Designing a minibinder against immunity protein 50, one variant at a time

The target is immunity protein 50 of a polymorphic toxin system, from Saccharothrix.

Target sequence: MMNAHLNIYFEYLRRASWSMTRVVVENDGDNVSLSVEATSPGEGLVLRLRFSGVTGLRLQQSEGFSLDLQIIDMTSDGWEGLRYKVTDPEHDILAFWCEDVQVDTL

Starting design, a 90-residue minibinder: SLSKNYRIEFDLSGKARPENVVEMFNLVMKAMEELDELAEEGEEEEVKIPGIIYERKDDGELVLRIPTAEIKKAGGLITATVTFEEIKLN

A model of the two together, with the target as the first chain:
């Protein structure tokens, strides 16, 4: 697994604790996408994750808005169209599958 | 079922609580499905969903939480924006 965006995300997680500030769900008629933005005290940027080809999206009650999503590359299991399994193991606020993930800063 | 283009945005930067986000998501999805069933092309519709929650914080502060969703249908797109306010009562 060598998705460079995942490496960037994990590096930011090691550096600080991030709180979600904005969540956007979009359907363009063909695909569902999910965007999550987060900030951290002492960091001068906004971390944004964009998930495309989203299926099975669940929003569940949690105890907080920490950005600590587990993203597992499931390509080796041969699941077509379900490359990444995304969960929130500590807070369970979000769970879904997606085809791609992009990470950038604002 | 909601089959048209849509966008739902949650502004969590202030006073949002997780249980309020889930409640508002469910209410917004339901309201968007109702708007999606409107047959008239080109018609613009707007729905506001207010919610009010009274809370006593651990420090004795009494607050009113107002989660609000504004839902608009225009040009084949249904857009929802969800915000959260907190008003100190004492």
């Amino acid at each position: 697994m060598m998705n460079a965006h995942l490496n960037i995300y994990f590096e930011y997680l090691r550096r600080a604790s991030w709180s979600m500030t904005r969540v956007v769900v979009e359907n363009d008629g063909d695909n569902v996408s999910l965007s999550v933005e987060a900030t951290s005290p002492g960091e001068g940027l906004v971390l944004r994750l964009r998930f495309s080809g989203v299926t099975g999206l669940r929003l569940q009650q949690s105890e907080g808005f920490s950005l600590d999503l587990q993203i597992i590359d499931m390509t080796s299991d041969g699941w077509e169209g379900l490359r990444y399994k995304v969960t929130d193991p500590e807070h369970d606020i979000l769970a879904f599958w997606c085809e791609d993930v992009q990470v950038d800063t604002l | 079922s909601l089959s048209k283009n849509y966008r739902i945005e949650f502004d969590l930067s202030g006073k949002a609580r997780p249980e309020n986000v889930v409640e508002m998501f469910n209410l917004v999805m339901k309201a968007m499905e109702e708007l999606d069933e409107l047959a008239e092309e080109g018609e613009e519709e707007e729905v506001k969903i207010p919610g009010i929650i009274y809370e006593r914080k651990d420090d004795g502060e009494l607050v009113l939480r107002i989660p609000t969703a504004e839902i608009k249908k225009a040009g084949g797109l249904i857009t929802a924006t969800v915000t959260f306010e907190e008003i100190k009562l004492n």

The structures here are computer models, and whether each replacement raises, lowers or preserves binding was likewise judged by computation, not by experiment.

Q: Does the variant with glutamate 9 to tryptophan and valine 21 to alanine retain less affinity for the target than the running best, which here is the starting design?

A: Yes, it is predicted to retain far less, and the starting design stays the running best. In that design, Glu9 sits on the binder's first strand, where it forms a salt bridge with the target's Arg22 and also touches Val24. Val21, on the first helix, rests against the target's Phe65. The model finds no trustworthy placement for the variant, so no new contacts can be read. A likely factor is that tryptophan carries no charge to pair with Arg22, though the smaller alanine came in at the same time and the two effects can't be separated.

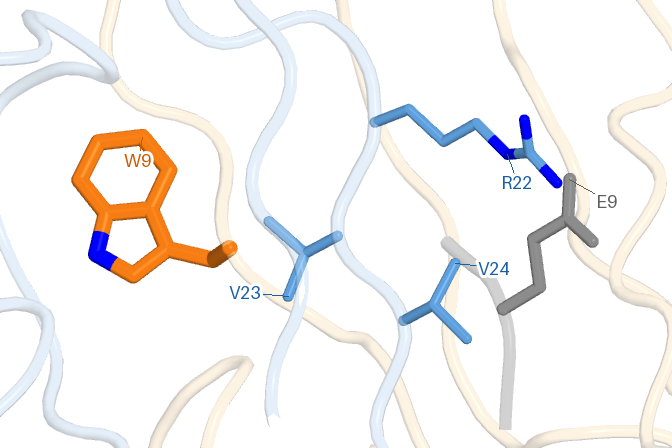
Close-up of glutamate 9 to tryptophan, the variant laid onto the earlier design's pose, near the target's Arg22, Val23 and Val24, with the old side chain gray, the new one orange and the target's residues blue. These views use one predicted model apiece and draw its polar contacts as dashes; the text goes by what most predictions agree on, which may be fewer bonds.

Q: If I introduce phenylalanine 10 to isoleucine, aspartate 11 to glutamate, serine 13 to glycine and valine 22 to isoleucine, does binding go down?

A: No, the modelled binding holds about steady, and the running best is unchanged. Residue 10, on the first strand, keeps its backbone hydrogen bond with the target's Val23. Next to it, Glu11 gains a salt bridge with the target's Arg22, which Asp11 did not have. In the loop that follows, Gly13 loses the backbone hydrogen bond that Ser13 shared with Thr21. On the first helix, residue 22 still touches Gln60 but trades Leu59 for Gln61, and Glu19 loses its contact with Gln61. The gains and losses may roughly cancel.

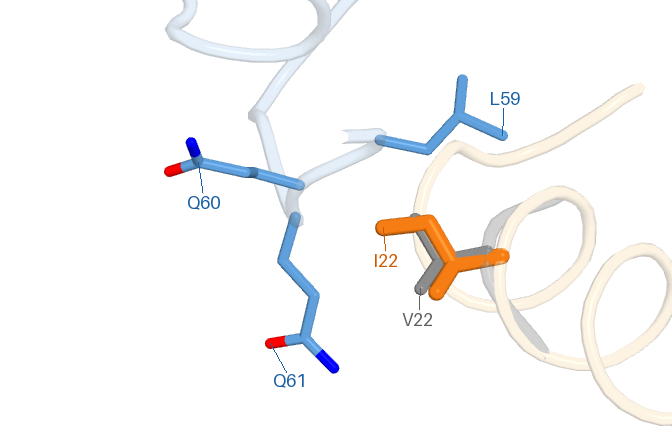
Close-up of valine 22 to isoleucine, near the target's Leu59, Gln60 and Gln61.

Q: Does leucine 12 to lysine, together with phenylalanine 25 to glycine, favour binding or disfavour it?

A: It is predicted to disfavour it strongly, so the running best stays. Leu12 lies in the loop after the first strand, packed against the target's Met20, Thr21 and Phe65, with a backbone hydrogen bond to Thr21. Phe25, on the first helix, covers the target's Leu59. The variant gets no reliable placement, so its contacts are unknown. Both replacements take a hydrophobic side chain away from hydrophobic target residues, one putting in a charge and the other leaving no side chain at all, which probably hurts. The test does not show which matters more.

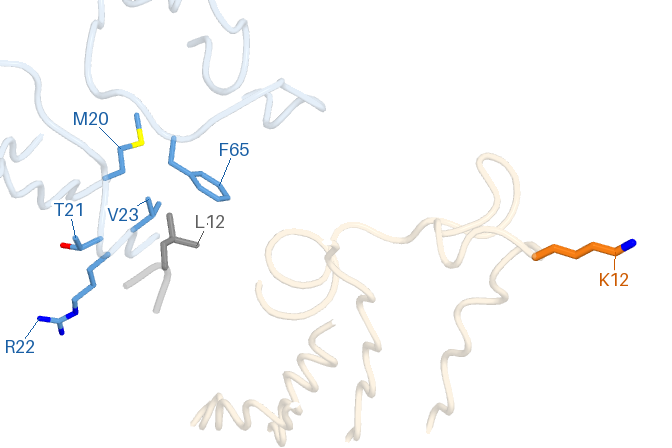
Close-up of leucine 12 to lysine, the variant laid onto the earlier design's pose, near the target's Met20, Thr21, Arg22, Val23 and Phe65.

Q: If we introduced arginine 7 to isoleucine, phenylalanine 10 to asparagine, leucine 12 to methionine and valine 22 to glutamate, should we expect the binder to improve?

A: No, a decline is expected, and the running best is kept. Arg7, on the first strand, forms a salt bridge with the target's Glu26 and touches Val24, despite having the target's Arg22 nearby. In the variant the binder is modelled in a different position, and residues 7, 10 and 12 no longer hold the target steadily. Glu22, on the helix, still touches Gln60. Isoleucine can't form a salt bridge with Glu26, which may contribute, but with four replacements at once none can be blamed alone.

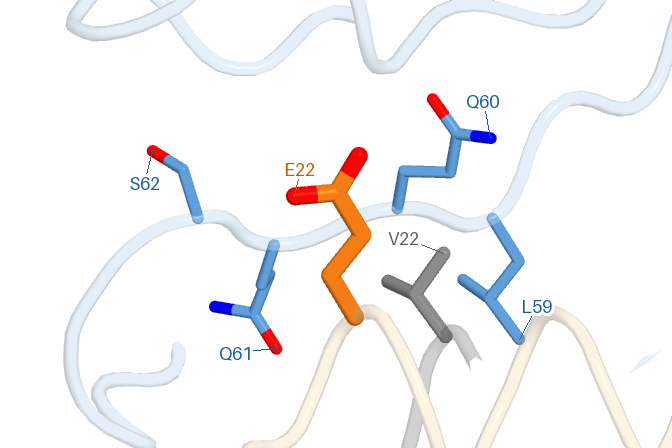
Close-up of valine 22 to glutamate, near the target's Leu59, Gln60, Gln61 and Ser62.

Q: Is phenylalanine 10 to leucine with glutamate 19 to leucine expected to be affinity-enhancing or affinity-reducing?

A: It is expected to be reducing, so the running best does not change. On the first strand, Leu10 keeps the backbone hydrogen bond with the target's Val23 and adds side-chain contact with it. In the loop before the first helix, Glu19 used to lie against Gln61; Leu19 instead reaches Gln61 with a hydrogen bond from its backbone. Nearby, Ala16 loses Phe65, and Pro18 loses Ser62 and Gly64. The thinner contact along this loop may outweigh the gain at position 10.

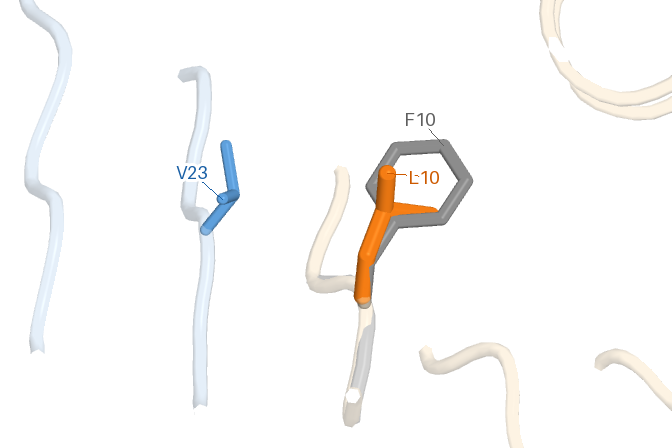
Close-up of phenylalanine 10 to leucine, near the target's Val23.

Q: Is serine 13 to threonine, made with arginine 65 to asparagine, likely to be harmful to binding?

A: No, it is likely beneficial by the model's reckoning, and this variant becomes the running best, carrying both replacements forward. Ser13, in the loop after the first strand, shared a backbone hydrogen bond with the target's Thr21. Thr13 gives up that bond but rests its side chain on Thr21. Threonine's extra methyl group may help it do so. Residue 65, on the binder's fourth strand, has no steady contact with the target before or after, so the contacts say nothing about its share.

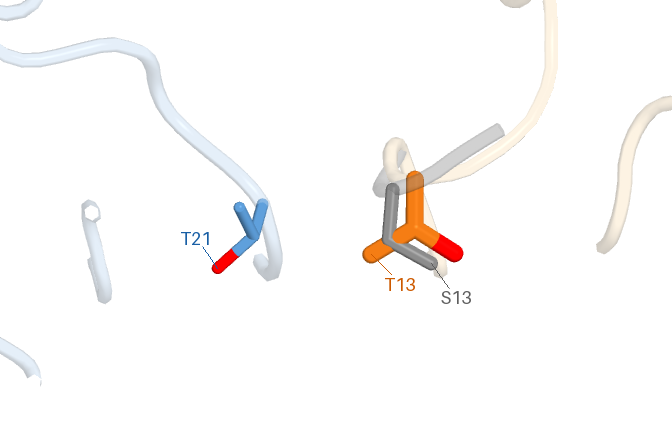
Close-up of serine 13 to threonine, near the target's Thr21.

Q: Does the variant with tyrosine 6 to glutamine and isoleucine 8 to glycine retain less affinity for the target than the running best?

A: Yes, it is predicted to retain much less, and the running best stands. Both residues are on the first strand. Tyr6 pairs with the target's Asn27 through a backbone hydrogen bond and lays its side chain against it, while Ile8 pairs with Val25 through its backbone. In the variant the binder is placed differently and both residues lose the target. Glycine is flexible and poorly suited to a strand, which may loosen this edge, but glutamine also removes an aromatic ring, and the two are not tested apart.

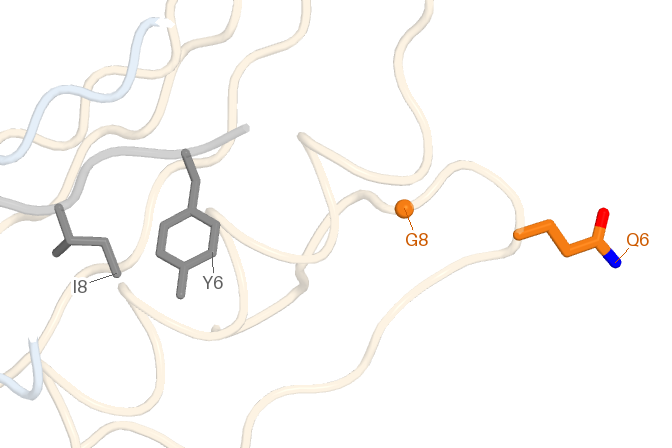
Close-up of tyrosine 6 to glutamine and isoleucine 8 to glycine, the old binder laid onto the new pose, with no target residue close enough to be drawn.

Q: If I introduce leucine 2 to asparagine, asparagine 5 to aspartate, phenylalanine 10 to tryptophan and leucine 12 to alanine, does binding go down?

A: Yes, the computed binding drops sharply, and the running best is unchanged. Asn5, at the start of the first strand, touches the target's Asp28 and uses its side chain to hydrogen-bond the backbone of Gly29. Phe10 pairs with Val23 through its backbone, and Leu12 packs on Met20, Thr21 and Phe65. All of these are lost as the binder moves to a different position; Leu2 had no steady contact to lose. Placing a negative charge beside Asp28 is one plausible problem, and shrinking Leu12 is another.

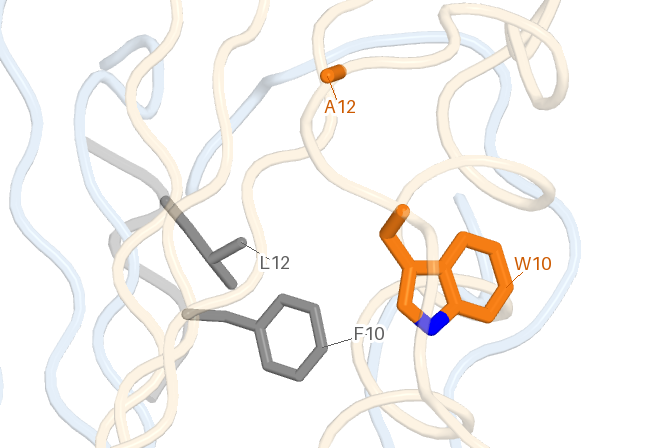
Close-up of leucine 12 to alanine and phenylalanine 10 to tryptophan, the old binder laid onto the new pose, with no target residue close enough to be drawn.

Q: Does the set tyrosine 6 to tryptophan, valine 22 to proline, alanine 39 to leucine and isoleucine 52 to lysine favour binding or disfavour it?

A: It is predicted to favour it, and the variant becomes the running best with all four replacements. On the first strand, Trp6 keeps the backbone hydrogen bond with the target's Asn27 and spreads its contact from Asn27 to Val25 and Glu26 as well. On the first helix, Pro22 keeps Leu59 and Gln60 and adds Gln61. Residues 39, in a loop, and 52, on the third strand, stay clear of the target throughout. The larger tryptophan side chain offers more surface, a possible reason for the gain, though it can't be credited alone.

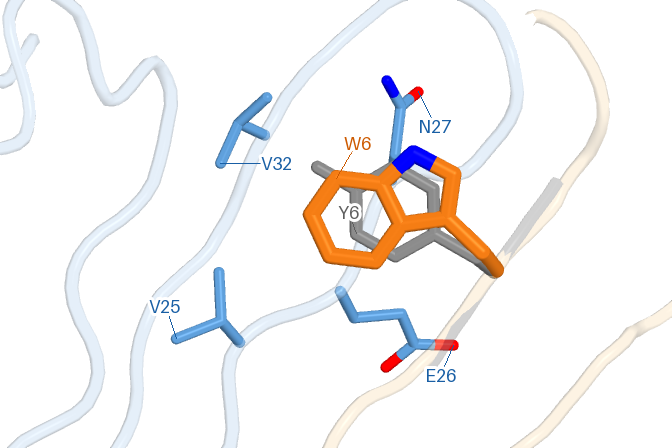
Close-up of tyrosine 6 to tryptophan, near the target's Val25, Glu26, Asn27 and Val32.

Q: If we introduced phenylalanine 10 to methionine and glutamate 19 to arginine, should we expect the binder to improve?

A: No, a large decline is expected, and the running best stays in place. Phe10 pairs with the target's Val23 through its backbone on the first strand, and Glu19 touches Gln61 from the loop before the helix. The model offers no dependable placement for the variant, so the new contacts stay unknown. Arginine reverses the charge at position 19, which may be disruptive, but the old contacts alone do not explain so large a fall.

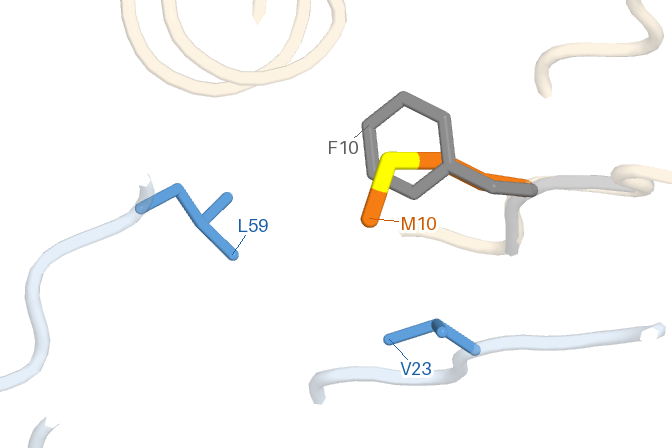
Close-up of phenylalanine 10 to methionine, near the target's Val23 and Leu59.

Q: Is leucine 12 to methionine with proline 22 to serine expected to be affinity-enhancing or affinity-reducing?

A: It is expected to be neither, and the running best is kept. In the loop, Met12 holds on to the target's Met20, Thr21 and Phe65, along with the backbone hydrogen bond to Thr21, and also reaches Arg22 and Val23. On the helix, Ser22 touches only Leu59, losing Gln60 and Gln61, but its side chain hydrogen-bonds the backbone of Leu59. Around them, Thr13 swaps side-chain contact with Thr21 for a backbone hydrogen bond, Arg17 picks up Phe65, Ala16 lets go of it, and Pro18 loses Glu63. Methionine is hydrophobic like leucine, which may be why this loop tolerates it here.

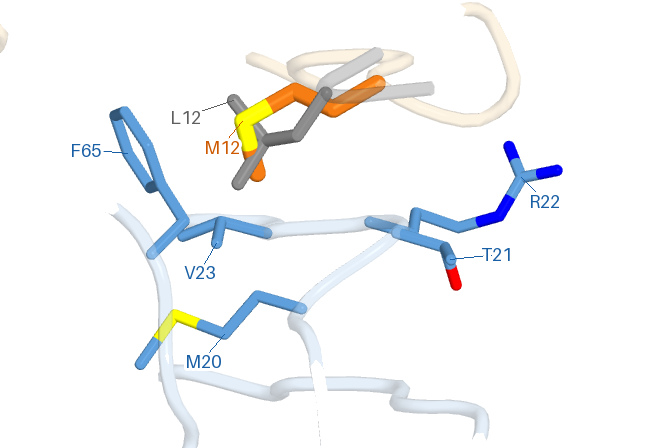
Close-up of leucine 12 to methionine, near the target's Met20, Thr21, Arg22, Val23 and Phe65.

Q: Is the set tryptophan 6 to tyrosine, phenylalanine 10 to leucine, asparagine 26 to glutamate and threonine 68 to valine likely to be harmful to binding?

A: Yes, it is likely very harmful according to the prediction, so the running best remains. On the first strand, Tyr6 keeps the backbone hydrogen bond with the target's Asn27 but loses Trp6's contact with Val25 and Glu26. Leu10 still pairs with Val23. Residues 26, on the first helix, and 68, on the fourth strand, have no steady contact with the target in either design. The smaller tyrosine may cost some surface, but the contacts do not account for a drop this large.

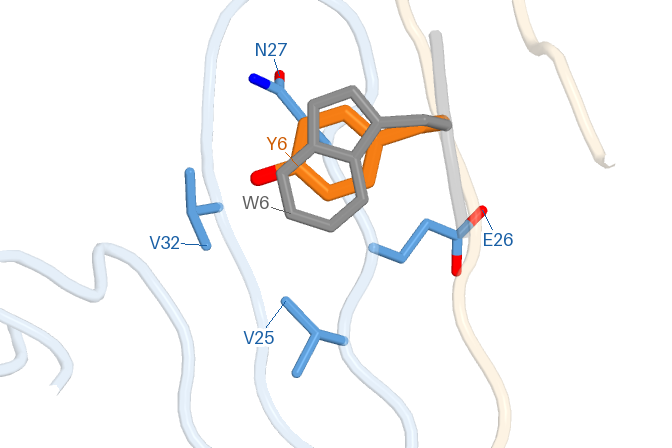
Close-up of tryptophan 6 to tyrosine, near the target's Val25, Glu26, Asn27 and Val32.

Q: Does the variant with tryptophan 6 to histidine and phenylalanine 10 to leucine retain less affinity for the target than the running best?

A: No, it is predicted to hold more, and it becomes the running best with both replacements. His6 gives up tryptophan's side-chain contacts with the target's Val25, Glu26 and Asn27, keeping only the backbone hydrogen bond with Asn27. Leu10 keeps its backbone pairing with Val23 and now packs on it too. In the loop before the strand, Leu2 moves into contact with Val25 and Glu26 and makes a backbone hydrogen bond to Asn27, while Asn5 loses its hydrogen bond to Gly29. The smaller histidine may leave room for Leu2, so the contact lost at position 6 is partly replaced.

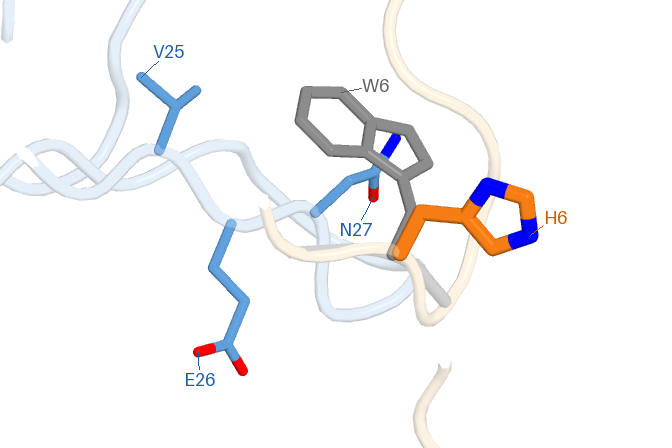
Close-up of tryptophan 6 to histidine, near the target's Val25, Glu26 and Asn27.

Q: If I introduce lysine 4 to proline, arginine 7 to tyrosine, leucine 12 to methionine and leucine 77 to isoleucine, does binding go down?

A: Yes, the modelled binding drops by a large margin, and the running best does not change. Lys4, just before the first strand, rests on the target's Gly29. Arg7 forms a salt bridge with Glu26, and Leu12 packs on Met20, Thr21 and Phe65. The variant settles in a different position where all three lose the target, while Ile77, on the fifth strand, now touches Glu26 and Asp28. Tyrosine can't replace arginine's positive charge opposite Glu26, a likely contributor among four replacements.

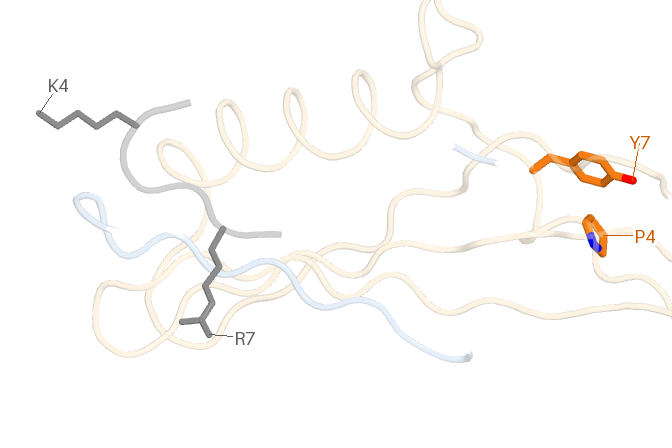
Close-up of arginine 7 to tyrosine and lysine 4 to proline, the old binder laid onto the new pose, with no target residue close enough to be drawn.

Q: Does aspartate 11 to asparagine with proline 18 to asparagine favour binding or disfavour it?

A: It is predicted to disfavour it strongly, leaving the running best as it was. Pro18, in the loop before the first helix, lies against the target's Phe65. Asp11, at the end of the first strand, only grazes Thr21. No credible placement emerges for the variant, so what either asparagine touches is unknown. Asparagine is more polar than proline and so a poorer partner for Phe65, which may matter, but the two replacements are not separated.

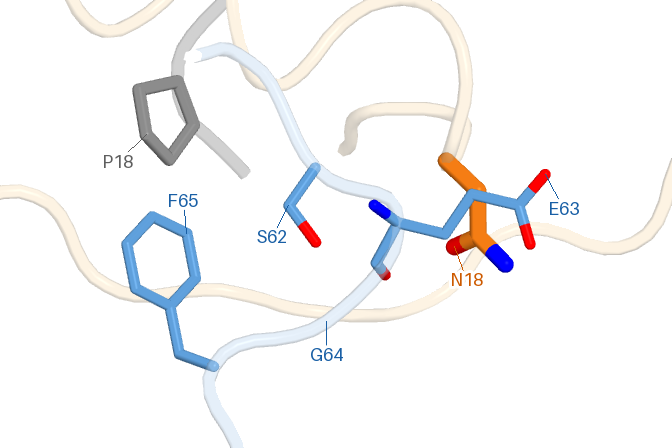
Close-up of proline 18 to asparagine, the variant laid onto the earlier design's pose, near the target's Ser62, Glu63, Gly64 and Phe65.

Q: If we introduced valine 47 to glutamate and threonine 68 to valine, should we expect the binder to improve?

A: No, a steep decline is expected, and the running best holds its place. Val47 is on the second strand and Thr68 on the fourth, and neither has steady contact with the target in the running best. The variant has no reliable modelled placement. Lost contacts at these two positions therefore can't explain the result. A charged glutamate in place of a hydrophobic valine might disturb the binder's own fold, but that is only a guess.

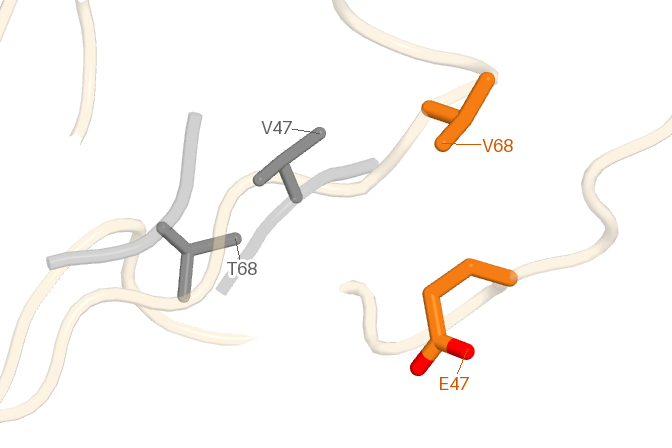
Close-up of valine 47 to glutamate and threonine 68 to valine, the variant laid onto the earlier design's pose, with no target residue close enough to be drawn.

Q: Is isoleucine 8 to leucine with leucine 77 to arginine expected to be affinity-enhancing or affinity-reducing?

A: It is expected to be neither, and the running best is retained. On the first strand, Leu8 keeps the backbone hydrogen bond with the target's Val25. On the fifth strand, Leu77 barely met Glu26, whereas Arg77 forms a salt bridge with it. Leu2 loses its contact with Asn27. Since Arg7 already pairs with Glu26, a second positive charge there may add little.

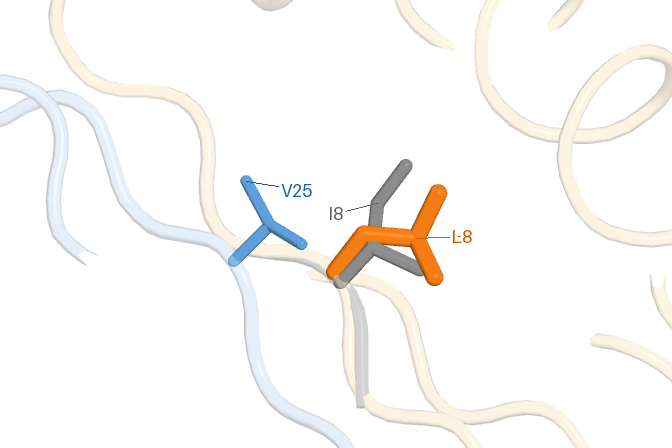
Close-up of isoleucine 8 to leucine, near the target's Val25.

Q: Is lysine 4 to glutamate with leucine 10 to phenylalanine likely to be harmful to binding?

A: Yes, it is likely very harmful by prediction, so the running best stays. Lys4 rested on the target's Gly29; Glu4 makes only faint contact with Asn27, Asp28 and Gly29. Phe10 keeps the backbone pairing with Val23 but loses leucine's side-chain contact. Leu2 lets go of Glu26 and Asn27, and Asn5 trades its backbone hydrogen bond with Asn27 for a side-chain one to the backbone of Gly29. His6 gains contact with Asn27, and Pro18 with Ser62. Glutamate's negative charge near Asp28 is a probable drawback, though the change at position 10 may share the blame.

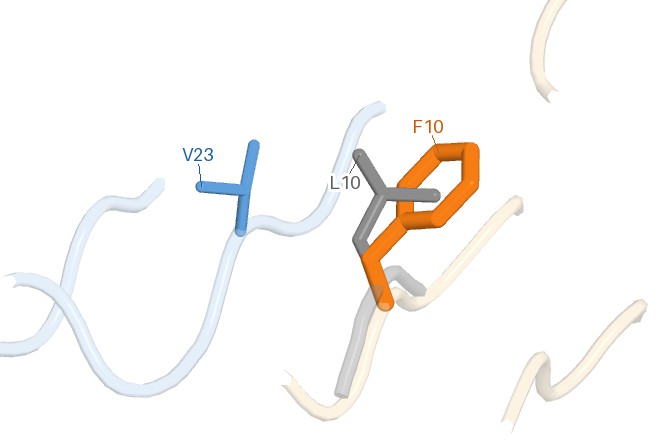
Close-up of leucine 10 to phenylalanine, near the target's Val23.

Q: Does the variant with serine 3 to glutamine and lysine 4 to glutamine retain less affinity for the target than the running best?

A: Yes, it is predicted to retain less, and the running best is unchanged. Both residues are in the loop leading into the first strand. Gln3 only brushes the target's Gly29, as Ser3 only brushed Asn27, and Gln4 has weaker contact with Gly29 than Lys4 had. Leu2 loses Val25, Glu26 and its backbone hydrogen bond to Asn27. New contacts from Asn5 to Asp28, His6 to Asn27 and the backbone of Glu19 to Gln61 do not make up for this in the prediction. Losing Leu2's hydrophobic contact is a plausible reason.

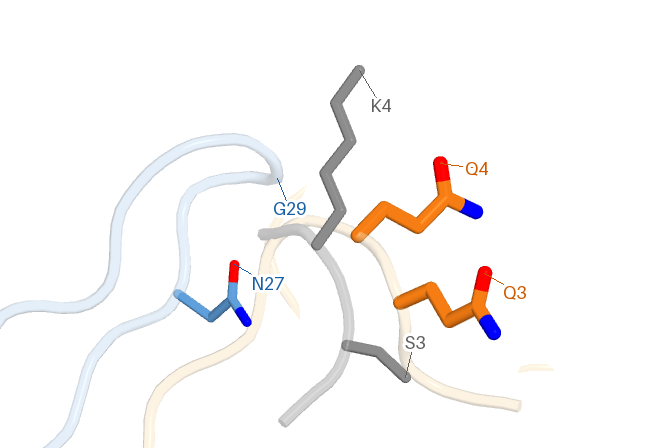
Close-up of lysine 4 to glutamine and serine 3 to glutamine, near the target's Asn27 and Gly29.

The overall best is the variant with histidine 6 and leucine 10, which also carries threonine 13, proline 22, leucine 39, lysine 52 and asparagine 65 from earlier rounds. It is predicted to bind far better than the starting design, with a confidently modelled interface.

Final design: SLSKNHRIELDLTGKARPENVPEMFNLVMKAMEELDELLEEGEEEEVKIPGKIYERKDDGELVLNIPTAEIKKAGGLITATVTFEEIKLN

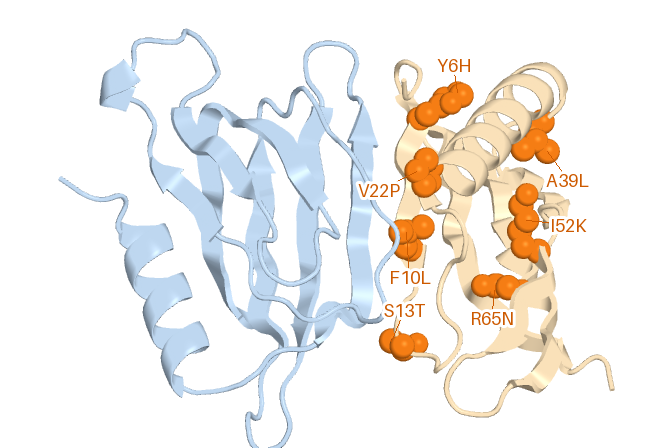
The whole final complex, with the target pale blue, the binder pale orange and the side chains that differ from the starting design shown as orange spheres.

What does this target want from a binder? The predictions favor a first strand that pairs, backbone to backbone, with the target's Val23, Val25 and Asn27. Along it, arginine at 7 suits Glu26 and glutamate at 9 suits Arg22; every variant that removed either charge was predicted to be worse, though always alongside other replacements. At position 6, tryptophan and histidine both appear in improved variants, while glutamine appears in a poor one. At position 10, leucine is in the final design, but it also appears in two weaker variants, so its value seems to depend on its surroundings.

The loops on either side matter too. Position 12 needs a hydrophobic side chain against Met20, Thr21 and Phe65: leucine is the safest choice, methionine has mixed results, and lysine and alanine appear only in poor variants. Threonine at 13 and proline at 18 look worth keeping, as does lysine at 4, where proline, glutamate and glutamine all came with losses. Leucine at 2 is best left free to reach Val25 and Glu26. On the helix, phenylalanine at 25 and valine at 21 offer hydrophobic cover for Leu59, while position 22 is more forgiving.

The things to avoid are negative charge near Asp28, loss of the charges facing Arg22 and Glu26, and polar or very small residues where the binder meets Phe65 and Leu59. Caution also applies away from the interface, since replacing Val47 and Thr68 together was predicted to be costly with no target contact to explain it. Most of these lessons come from replacements made together, so they are best treated as leads to test one at a time.